Target, the SIS domain of the uncharacterized Chlamydia pneumoniae protein CPn_0526/CP_0226/CPj0526/CpB0547: LAEKILGHSGWVFFSGVGKSGCVARKLVATLQSLSERALFFSPVDLLHGDLGLVSPGDIVCLFSKSGETQELLDTVPHLKSRRAILVAITSMPYSNLAALSDLVVILPSVAELDPFNLIPTNSTTCQMIFGDFLAMLLFHSRGV

Starting minibinder: SEYEREIDGMGLENMTNQELIQASEDNHAWAMRQLMEENAAGNSSIEEFKALVDYLKDMVFYLHERVFEVLERRSEEAASGGGSSSSNN

The two are predicted to dock like this:
């Protein structure tokens, strides 16, 4: 994934629903602080008019533990019509989202627990870990 | 691998749930500091840095998975062995 972002002069988009949307927003903020061309979209906002922001060859990363988040799946035909490069960030390699995507990033498949009333669930934590390592790799690679 | 042996020897089953979550978070923070230090040193090629990123990422995920295996097991034991507390699910 990092190699495609480094070779791309356009935008990289991140999206997710609920807590995965919070992860996507955090990652975008981190990447923007590193001068990366990163944007967040909500799946609802995309379907209601934001699709025009996506140009051919833009990279769109979709966070979904199950790979079956309907709001994200509903965006896929529209993103494909824009000739976007789709990246699934999921724990389920044989999910619909993974099957429809050009690249698949597999995160650990772990149980969802919220024993302390904390906002991050276990799957959300895995997404955050991935985002932090991605950002660090991009930061180093552009500084070299 | 070396981190697997170190993590398996941490005695995770003897830690509280809060200590387990904190250990995973501390390990993630430590890994990020190692990457920041390696980046600042400037001695690594892109390929060497990527290999370090992959190693530390796998280590952080390994600890995270082991921590949540313990938490899941404790949750199941409470639901089946603790009586009528299962209303939490």
């Amino acid at each position: 994934l990092a190699e495609k972002i480094l070779g791309h002069s356009g935008w990289v988009f991140f999206s997710g629903v609920g807590k995965s949307g919070c992860v996507a927003r955090k990652l975008v903020a981190t990447l923007q602080s590193l001068s990366e061309r990163a944007l967040f979209f909500s799946p609802v906002d995309l379907l209601h008019g934001d699709l025009g922001l996506v140009s051919p060859g833009d990279i769109v990363c979709l966070f979904s533990k199950s790979g079956e988040t309907q709001e994200l799946l509903d965006t896929v035909p529209h993103l494909k019509s824009r000739r976007a490069i789709l990246v699934a960030i999921t724990s389920m390699p044989y999910s619909n989202l993974a099957a429809l995507s050009d690249l698949v990033v597999i995160l650990p498949s772990v149980a969802e627990l919220d024993p302390f009333n904390l906002i991050p669930t276990n799957s959300t934590t895995c997404q955050m870990i991935f985002g932090d390592f991605l950002a660090m790799l991009l930061f180093h690679s552009r500084g070299v | 691998s070396e981190y697997e042996r170190e993590i398996d020897g941490m005695g995770l089953e003897n830690m509280t749930n809060q200590e387990l979550i904190q250990a995973s978070e501390d390990n993630h923070a430590w890994a990020m500091r190692q990457l920041m230090e390696e980046n600042a040193a400037g001695n690594s090629s892109i390929e060497e840095f990527k290999a370090l990123v992959d190693y530390l990422k796998d280590m952080v995920f390994y600890l995270h998975e082991r921590v949540f295996e313990v938490l899941e097991r404790r949750s199941e034991e409470a639901a089946s062995g603790g009586g009528s507390s299962s209303s939490n699910n």

All structures and effects described here are computed predictions that no measurement has verified.

## Round 1: H64T

Following H64T, the binder is predicted to bind about as tightly as the starting design, which remains the current lead. In the binder's third helix, His64 hydrogen-bonds to target Asn122 and rests against Asn122 and Thr125. The smaller threonine gives up these contacts and only grazes target Ile129. New contacts elsewhere, including binder Phe61 with target Phe130, may offset the loss.

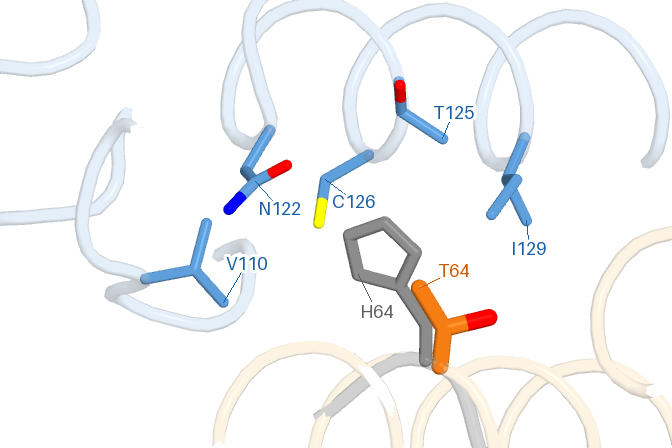
H64T near target Asn122, Thr125 and Ile129, with the old side chain gray, the new one orange and target residues blue. Throughout, dashed lines are the polar contacts of just the one model drawn; the discussion ignores those that don't recur across predictions.

## Round 2: N39H

Following N39H, the modelled complex shows improved binding, and this variant becomes the current lead. Like asparagine, histidine at this second-helix position lies against target Phe139 and His140 and hydrogen-bonds to His140. Elsewhere, binder Met36, Phe61 and Leu71 gain contacts with target Phe139, Phe130 and Leu113, respectively. The benefit may lie in this added nonpolar packing, since position 39 keeps the same partners.

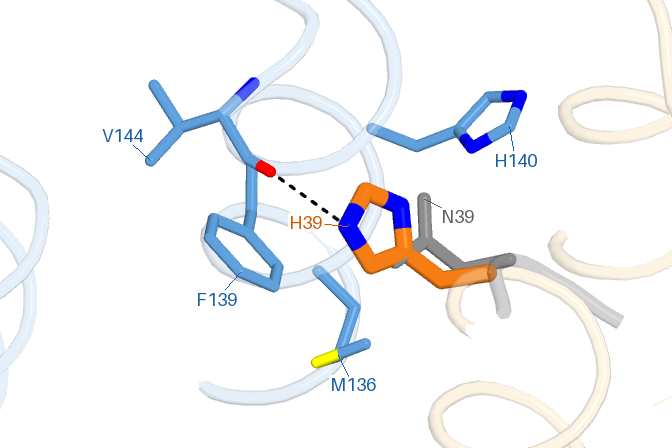
N39H beside target Phe139 and His140.

## Round 3: F49L

What F49L does in the prediction is sharply reduce binding, so it is not kept. Phe49, in the binder's third helix, sits against target Met136, Leu137 and His140. The leucine variant cannot be placed reliably on the target, leaving its contacts unknown. Since leucine is also hydrophobic, the site probably depends on the size or flat shape of the aromatic ring.

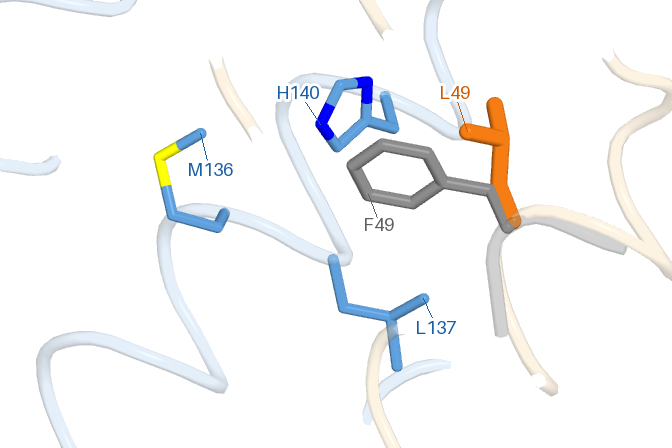
F49L with target Met136, Leu137 and His140.

## Round 4: V53I

It would seem that V53I leaves predicted affinity lower, and the current lead stands. Val53, in the binder's third helix, touches target Phe133 and Leu137. Isoleucine retains both and adds target Met136, while binder Ala31 loses contact with Phe133. The larger branched side chain may fit awkwardly, but the contacts alone do not explain the decline.

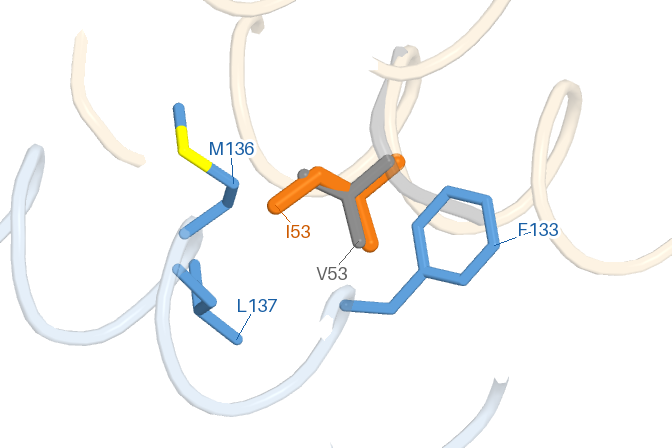
V53I among target Phe133, Met136 and Leu137.

## Round 5: V53E

If V53E is tested, it is expected to come out level with the current lead, which is retained. Glutamate preserves valine's contacts with target Phe133 and Leu137, presumably through its nonpolar stem, and adds a hydrogen bond to the Leu137 backbone. Binder Ala31 again loses target Phe133. The cost of partly burying a charged group may cancel the value of the new bond.

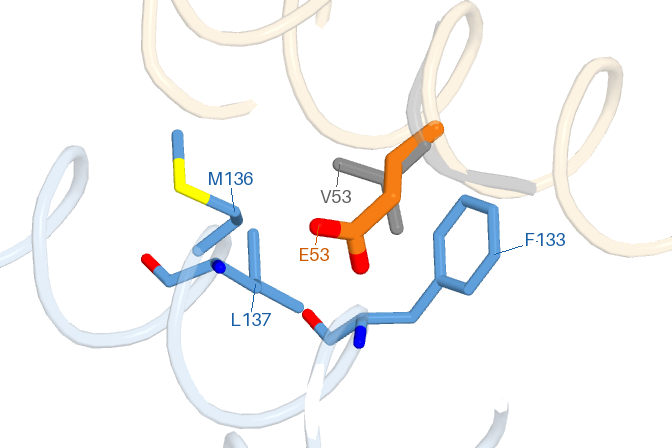
V53E beside target Phe133, Met136 and Leu137.

## Round 6: H39S and V53E

Following H39S and V53E, the binder is predicted to bind more tightly, and both substitutions are carried forward. Binder Ser39 gives up target Phe139 but keeps the contact and hydrogen bond with His140. Binder Glu53 interacts as in round 5. Because V53E alone is neutral, the gain points to serine, at least alongside Glu53. A compact polar side chain may make the His140 bond with less crowding.

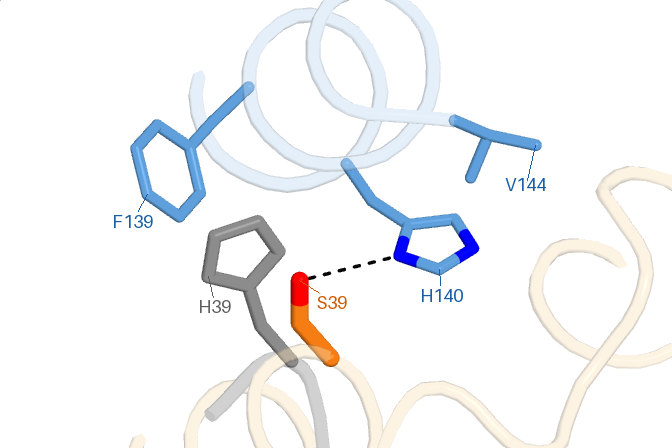
H39S with target Phe139, His140 and Val144.

## Round 7: K50R

Following K50R, the modelled complex shows unchanged binding, and the current lead keeps lysine. At this third-helix position, arginine preserves lysine's contact with target Leu137 and adds a salt bridge to target Glu3. Salt bridges that compete with water often contribute little, which may be the case here.

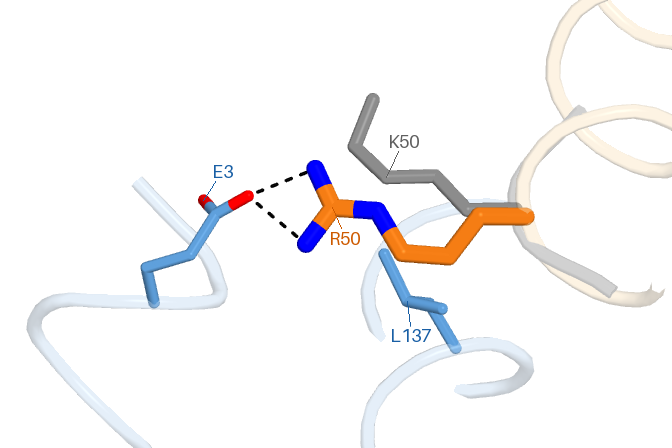
K50R with target Glu3 and Leu137.

## Round 8: N88E

In essence, N88E leaves computed binding as it was, and it is not adopted. Position 88 lies in the loop at the binder's C-terminal end. Neither asparagine nor glutamate makes a lasting contact with the target, so the added charge apparently has nothing to act on.

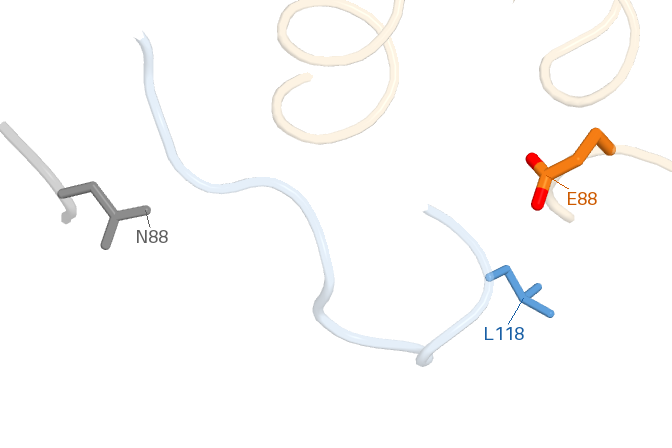
N88E and target Leu118, with the old binder laid onto the new pose.

## Round 9: S39H and E53A

It would seem that S39H and E53A together leave predicted affinity lower, so neither is kept. Binder His39 retains serine's hydrogen bond to target His140, touches Phe139 and bonds to the Val144 backbone. Binder Ala53 loses glutamate's packing and backbone bond with target Leu137 and only brushes Phe133. Either substitution could be responsible: alanine removes contacts, and rounds 5 and 6 already favor serine over histidine.

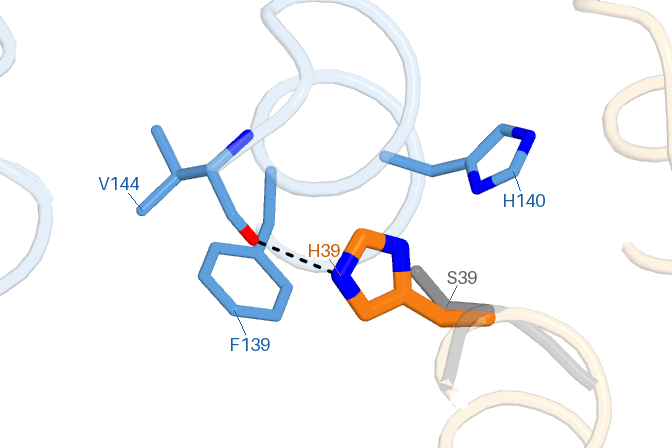
S39H near target Phe139, His140 and Val144.

## Round 10: S39Q

If S39Q is tested, it is expected to fall far behind the current lead, so serine stays. Binder Ser39 hydrogen-bonds to target His140, whereas the glutamine variant yields no dependable bound arrangement. Glutamine's longer, more flexible chain may position its polar group poorly. Bulk alone is an unlikely explanation, since histidine is accommodated here.

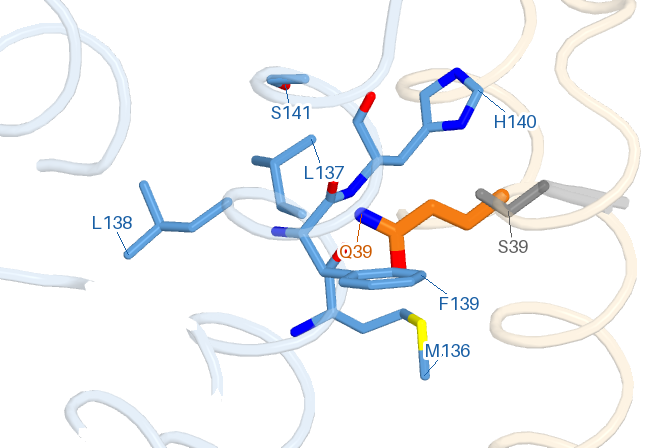
S39Q laid onto the earlier design's pose, beside target residues Met136 through Ser141.

## Round 11: F68V

Following F68V, the binder is predicted to hold the target more tightly, making this the current lead. In the binder's third helix, Phe68 contacts target Leu113 and Asn122. Valine keeps Asn122 and trades Leu113 for Val110 and Ala111 in the same target loop. The hydrogen bond from binder His64 also moves to the backbone of Asn122. A smaller hydrophobic side chain may let the helix settle more comfortably against this loop.

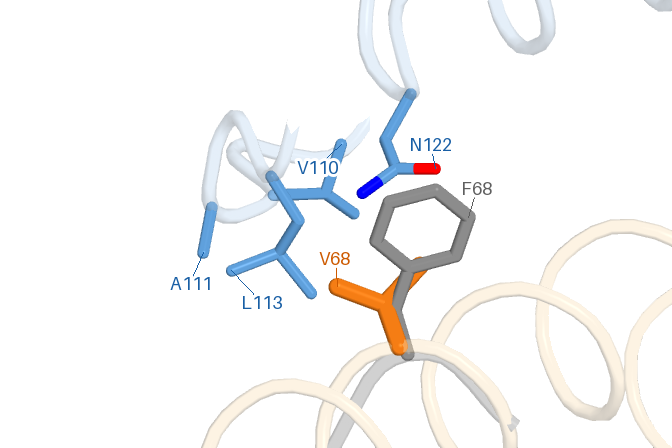
F68V among target Val110, Ala111, Leu113 and Asn122.

## Round 12: M32W and F61R

Following M32W and F61R, the modelled complex shows severely impaired binding, and both are discarded. Met32, in the binder's second helix, contacts target Asp132 and Phe133. Phe61, in its third, covers target Pro108, Cys126, Ile129 and Phe130. No trustworthy placement emerges for the variant. Tryptophan may be too bulky, and arginine would bring charge to a nonpolar patch, but their effects cannot be separated.

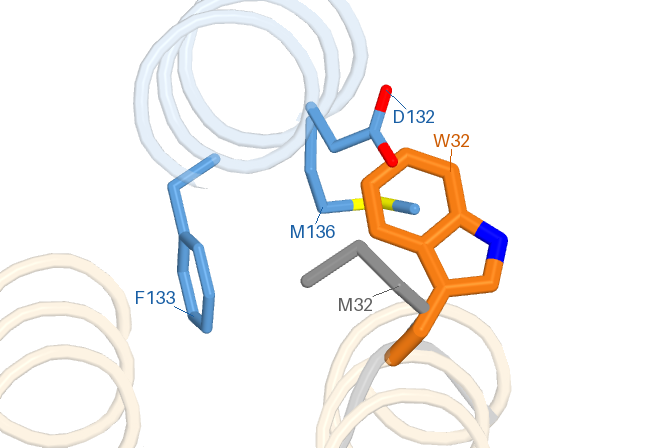
M32W laid onto the earlier design's pose, with target Asp132, Phe133 and Met136.

## Round 13: E72V

What E72V does is leave predicted binding essentially as it was, so glutamate stays. Both side chains reach target Ala111 and Leu113 from the later part of the binder's third helix. The shared contacts suggest that this position needs neither the negative charge nor a more hydrophobic residue.

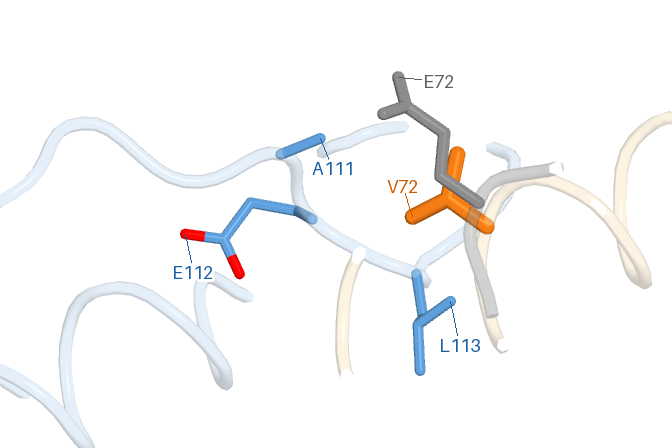
E72V beside target Ala111, Glu112 and Leu113.

## Round 14: I46F and E53A

It would seem that I46F with E53A leaves computed affinity lower, and the current lead is unchanged. Early in the binder's third helix, Ile46 contacts target Ser141 and Val144. Phenylalanine keeps Ser141 but exchanges Val144 for target Glu3 and Leu6. Binder Ala53 still touches target Leu137 but loses the backbone bond and the Phe133 contact. E53A also features in the decline of round 9, which casts suspicion on it without isolating its effect.

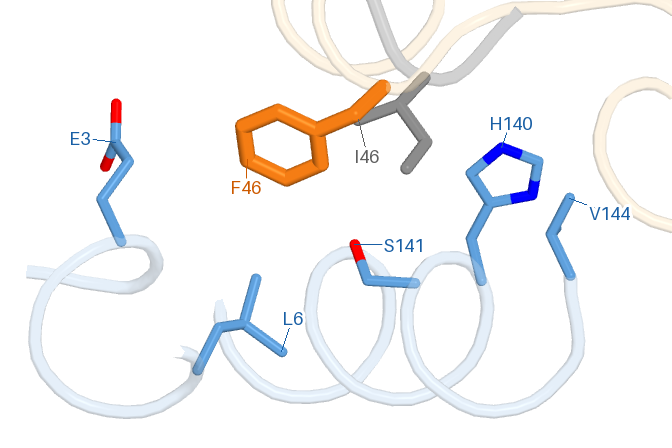
I46F with target Glu3, Leu6, Ser141 and Val144.

## Round 15: I21F

If I21F is tested, it is expected to finish level with the current lead, and it is not carried forward. Ile21, in the binder's second helix, has no persistent target contact, while phenylalanine reaches Ile119 in a target loop. This peripheral hydrophobic contact may bury too little surface to matter.

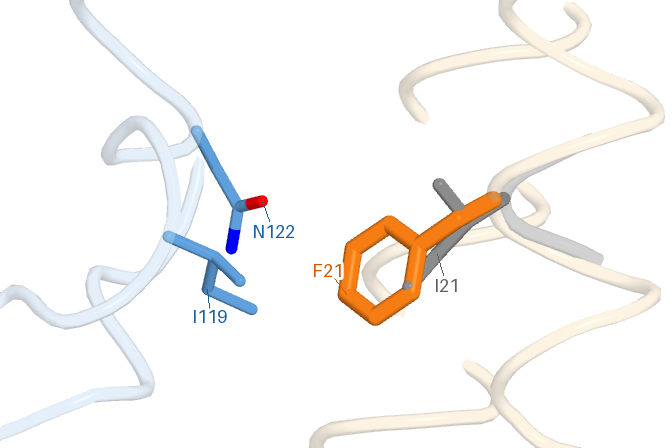
I21F near target Ile119 and Asn122.

## Round 16: L56F

Following L56F, the binder is predicted to bind about as tightly as the current lead, which keeps leucine. Either residue at this third-helix position leans on target Phe133. The aromatic ring finds no additional partner, suggesting that leucine already supplies the useful nonpolar contact.

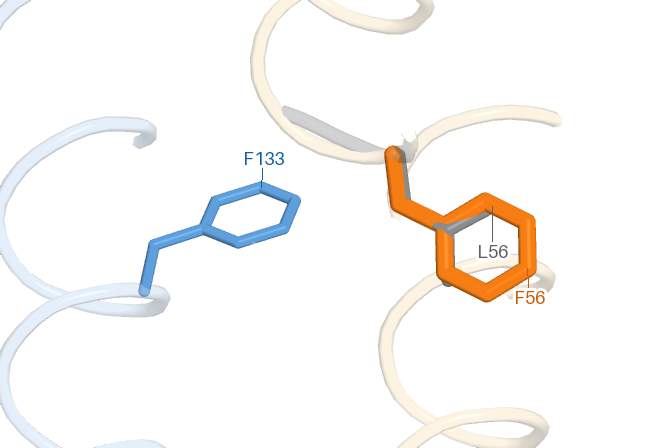
L56F beside target Phe133.

## Round 17: H64F and S75Q

Following H64F and S75Q, the modelled complex shows improved binding, and both third-helix substitutions are kept. Binder Phe64 loses histidine's hydrogen bond but retains contact with target Asn122 and Thr125 and adds Val110 and Cys126. Binder Gln75 just reaches target Leu113, whereas serine has no stable partner. Broader nonpolar packing at position 64 is a plausible explanation, although neither substitution is examined alone.

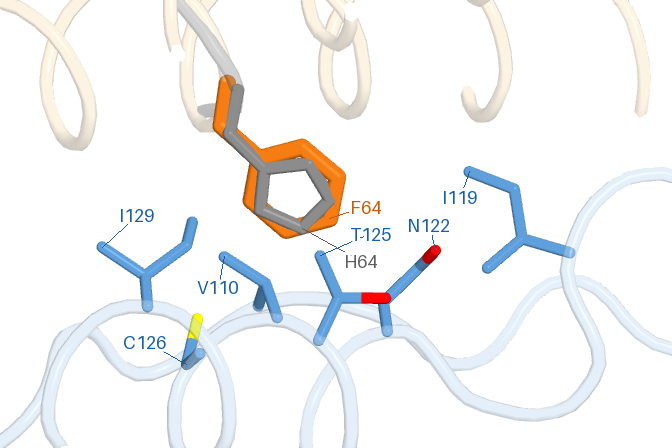
H64F among target Val110, Asn122, Thr125 and Cys126.

## The best design

The round 17 variant ranks highest and has this sequence: SEYEREIDGMGLENMTNQELIQASEDNHAWAMRQLMEESAAGNSSIEEFKALEDYLKDMVFYLFERVVEVLERRQEEAASGGGSSSSNN

It differs from the start by N39S, V53E, H64F, F68V and S75Q. Its predicted binding is far better, and its interface is modelled with confidence.

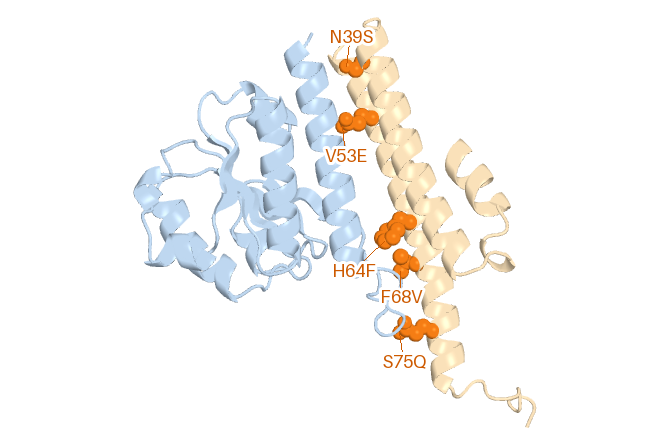
The final complex, with the target pale blue, the binder pale orange and side chains that differ from the start as orange spheres.

## What the target wants

The predictions favor a largely hydrophobic face formed by the binder's second and third helices. Binder Met32, Leu35, Met36, Phe49, Leu56, Val60 and Phe61 cover the target helix around Ile129, Phe133, Met136 and Leu137, with Phe49 strongly preferred over leucine. Near target Val110 and Asn122, the favored arrangement is a compact valine at binder position 68 and phenylalanine at 64, the latter assessed only together with Gln75.

Hydrogen bonds accompany this packing: binder His28 to target Asp132, Ser39 to target His140, and Glu53 to the target Leu137 backbone. Small, polar serine is favored at 39, while glutamate and valine perform alike at 53 when compared directly.

The predictions argue against Leu49, Gln39 and Ile53 in the binder, against M32W combined with F61R, and against both pairings containing E53A. An extra salt bridge at 50, aromatic rings at 21 or 56, and charge changes at 72 or 88 bring no clear predicted benefit.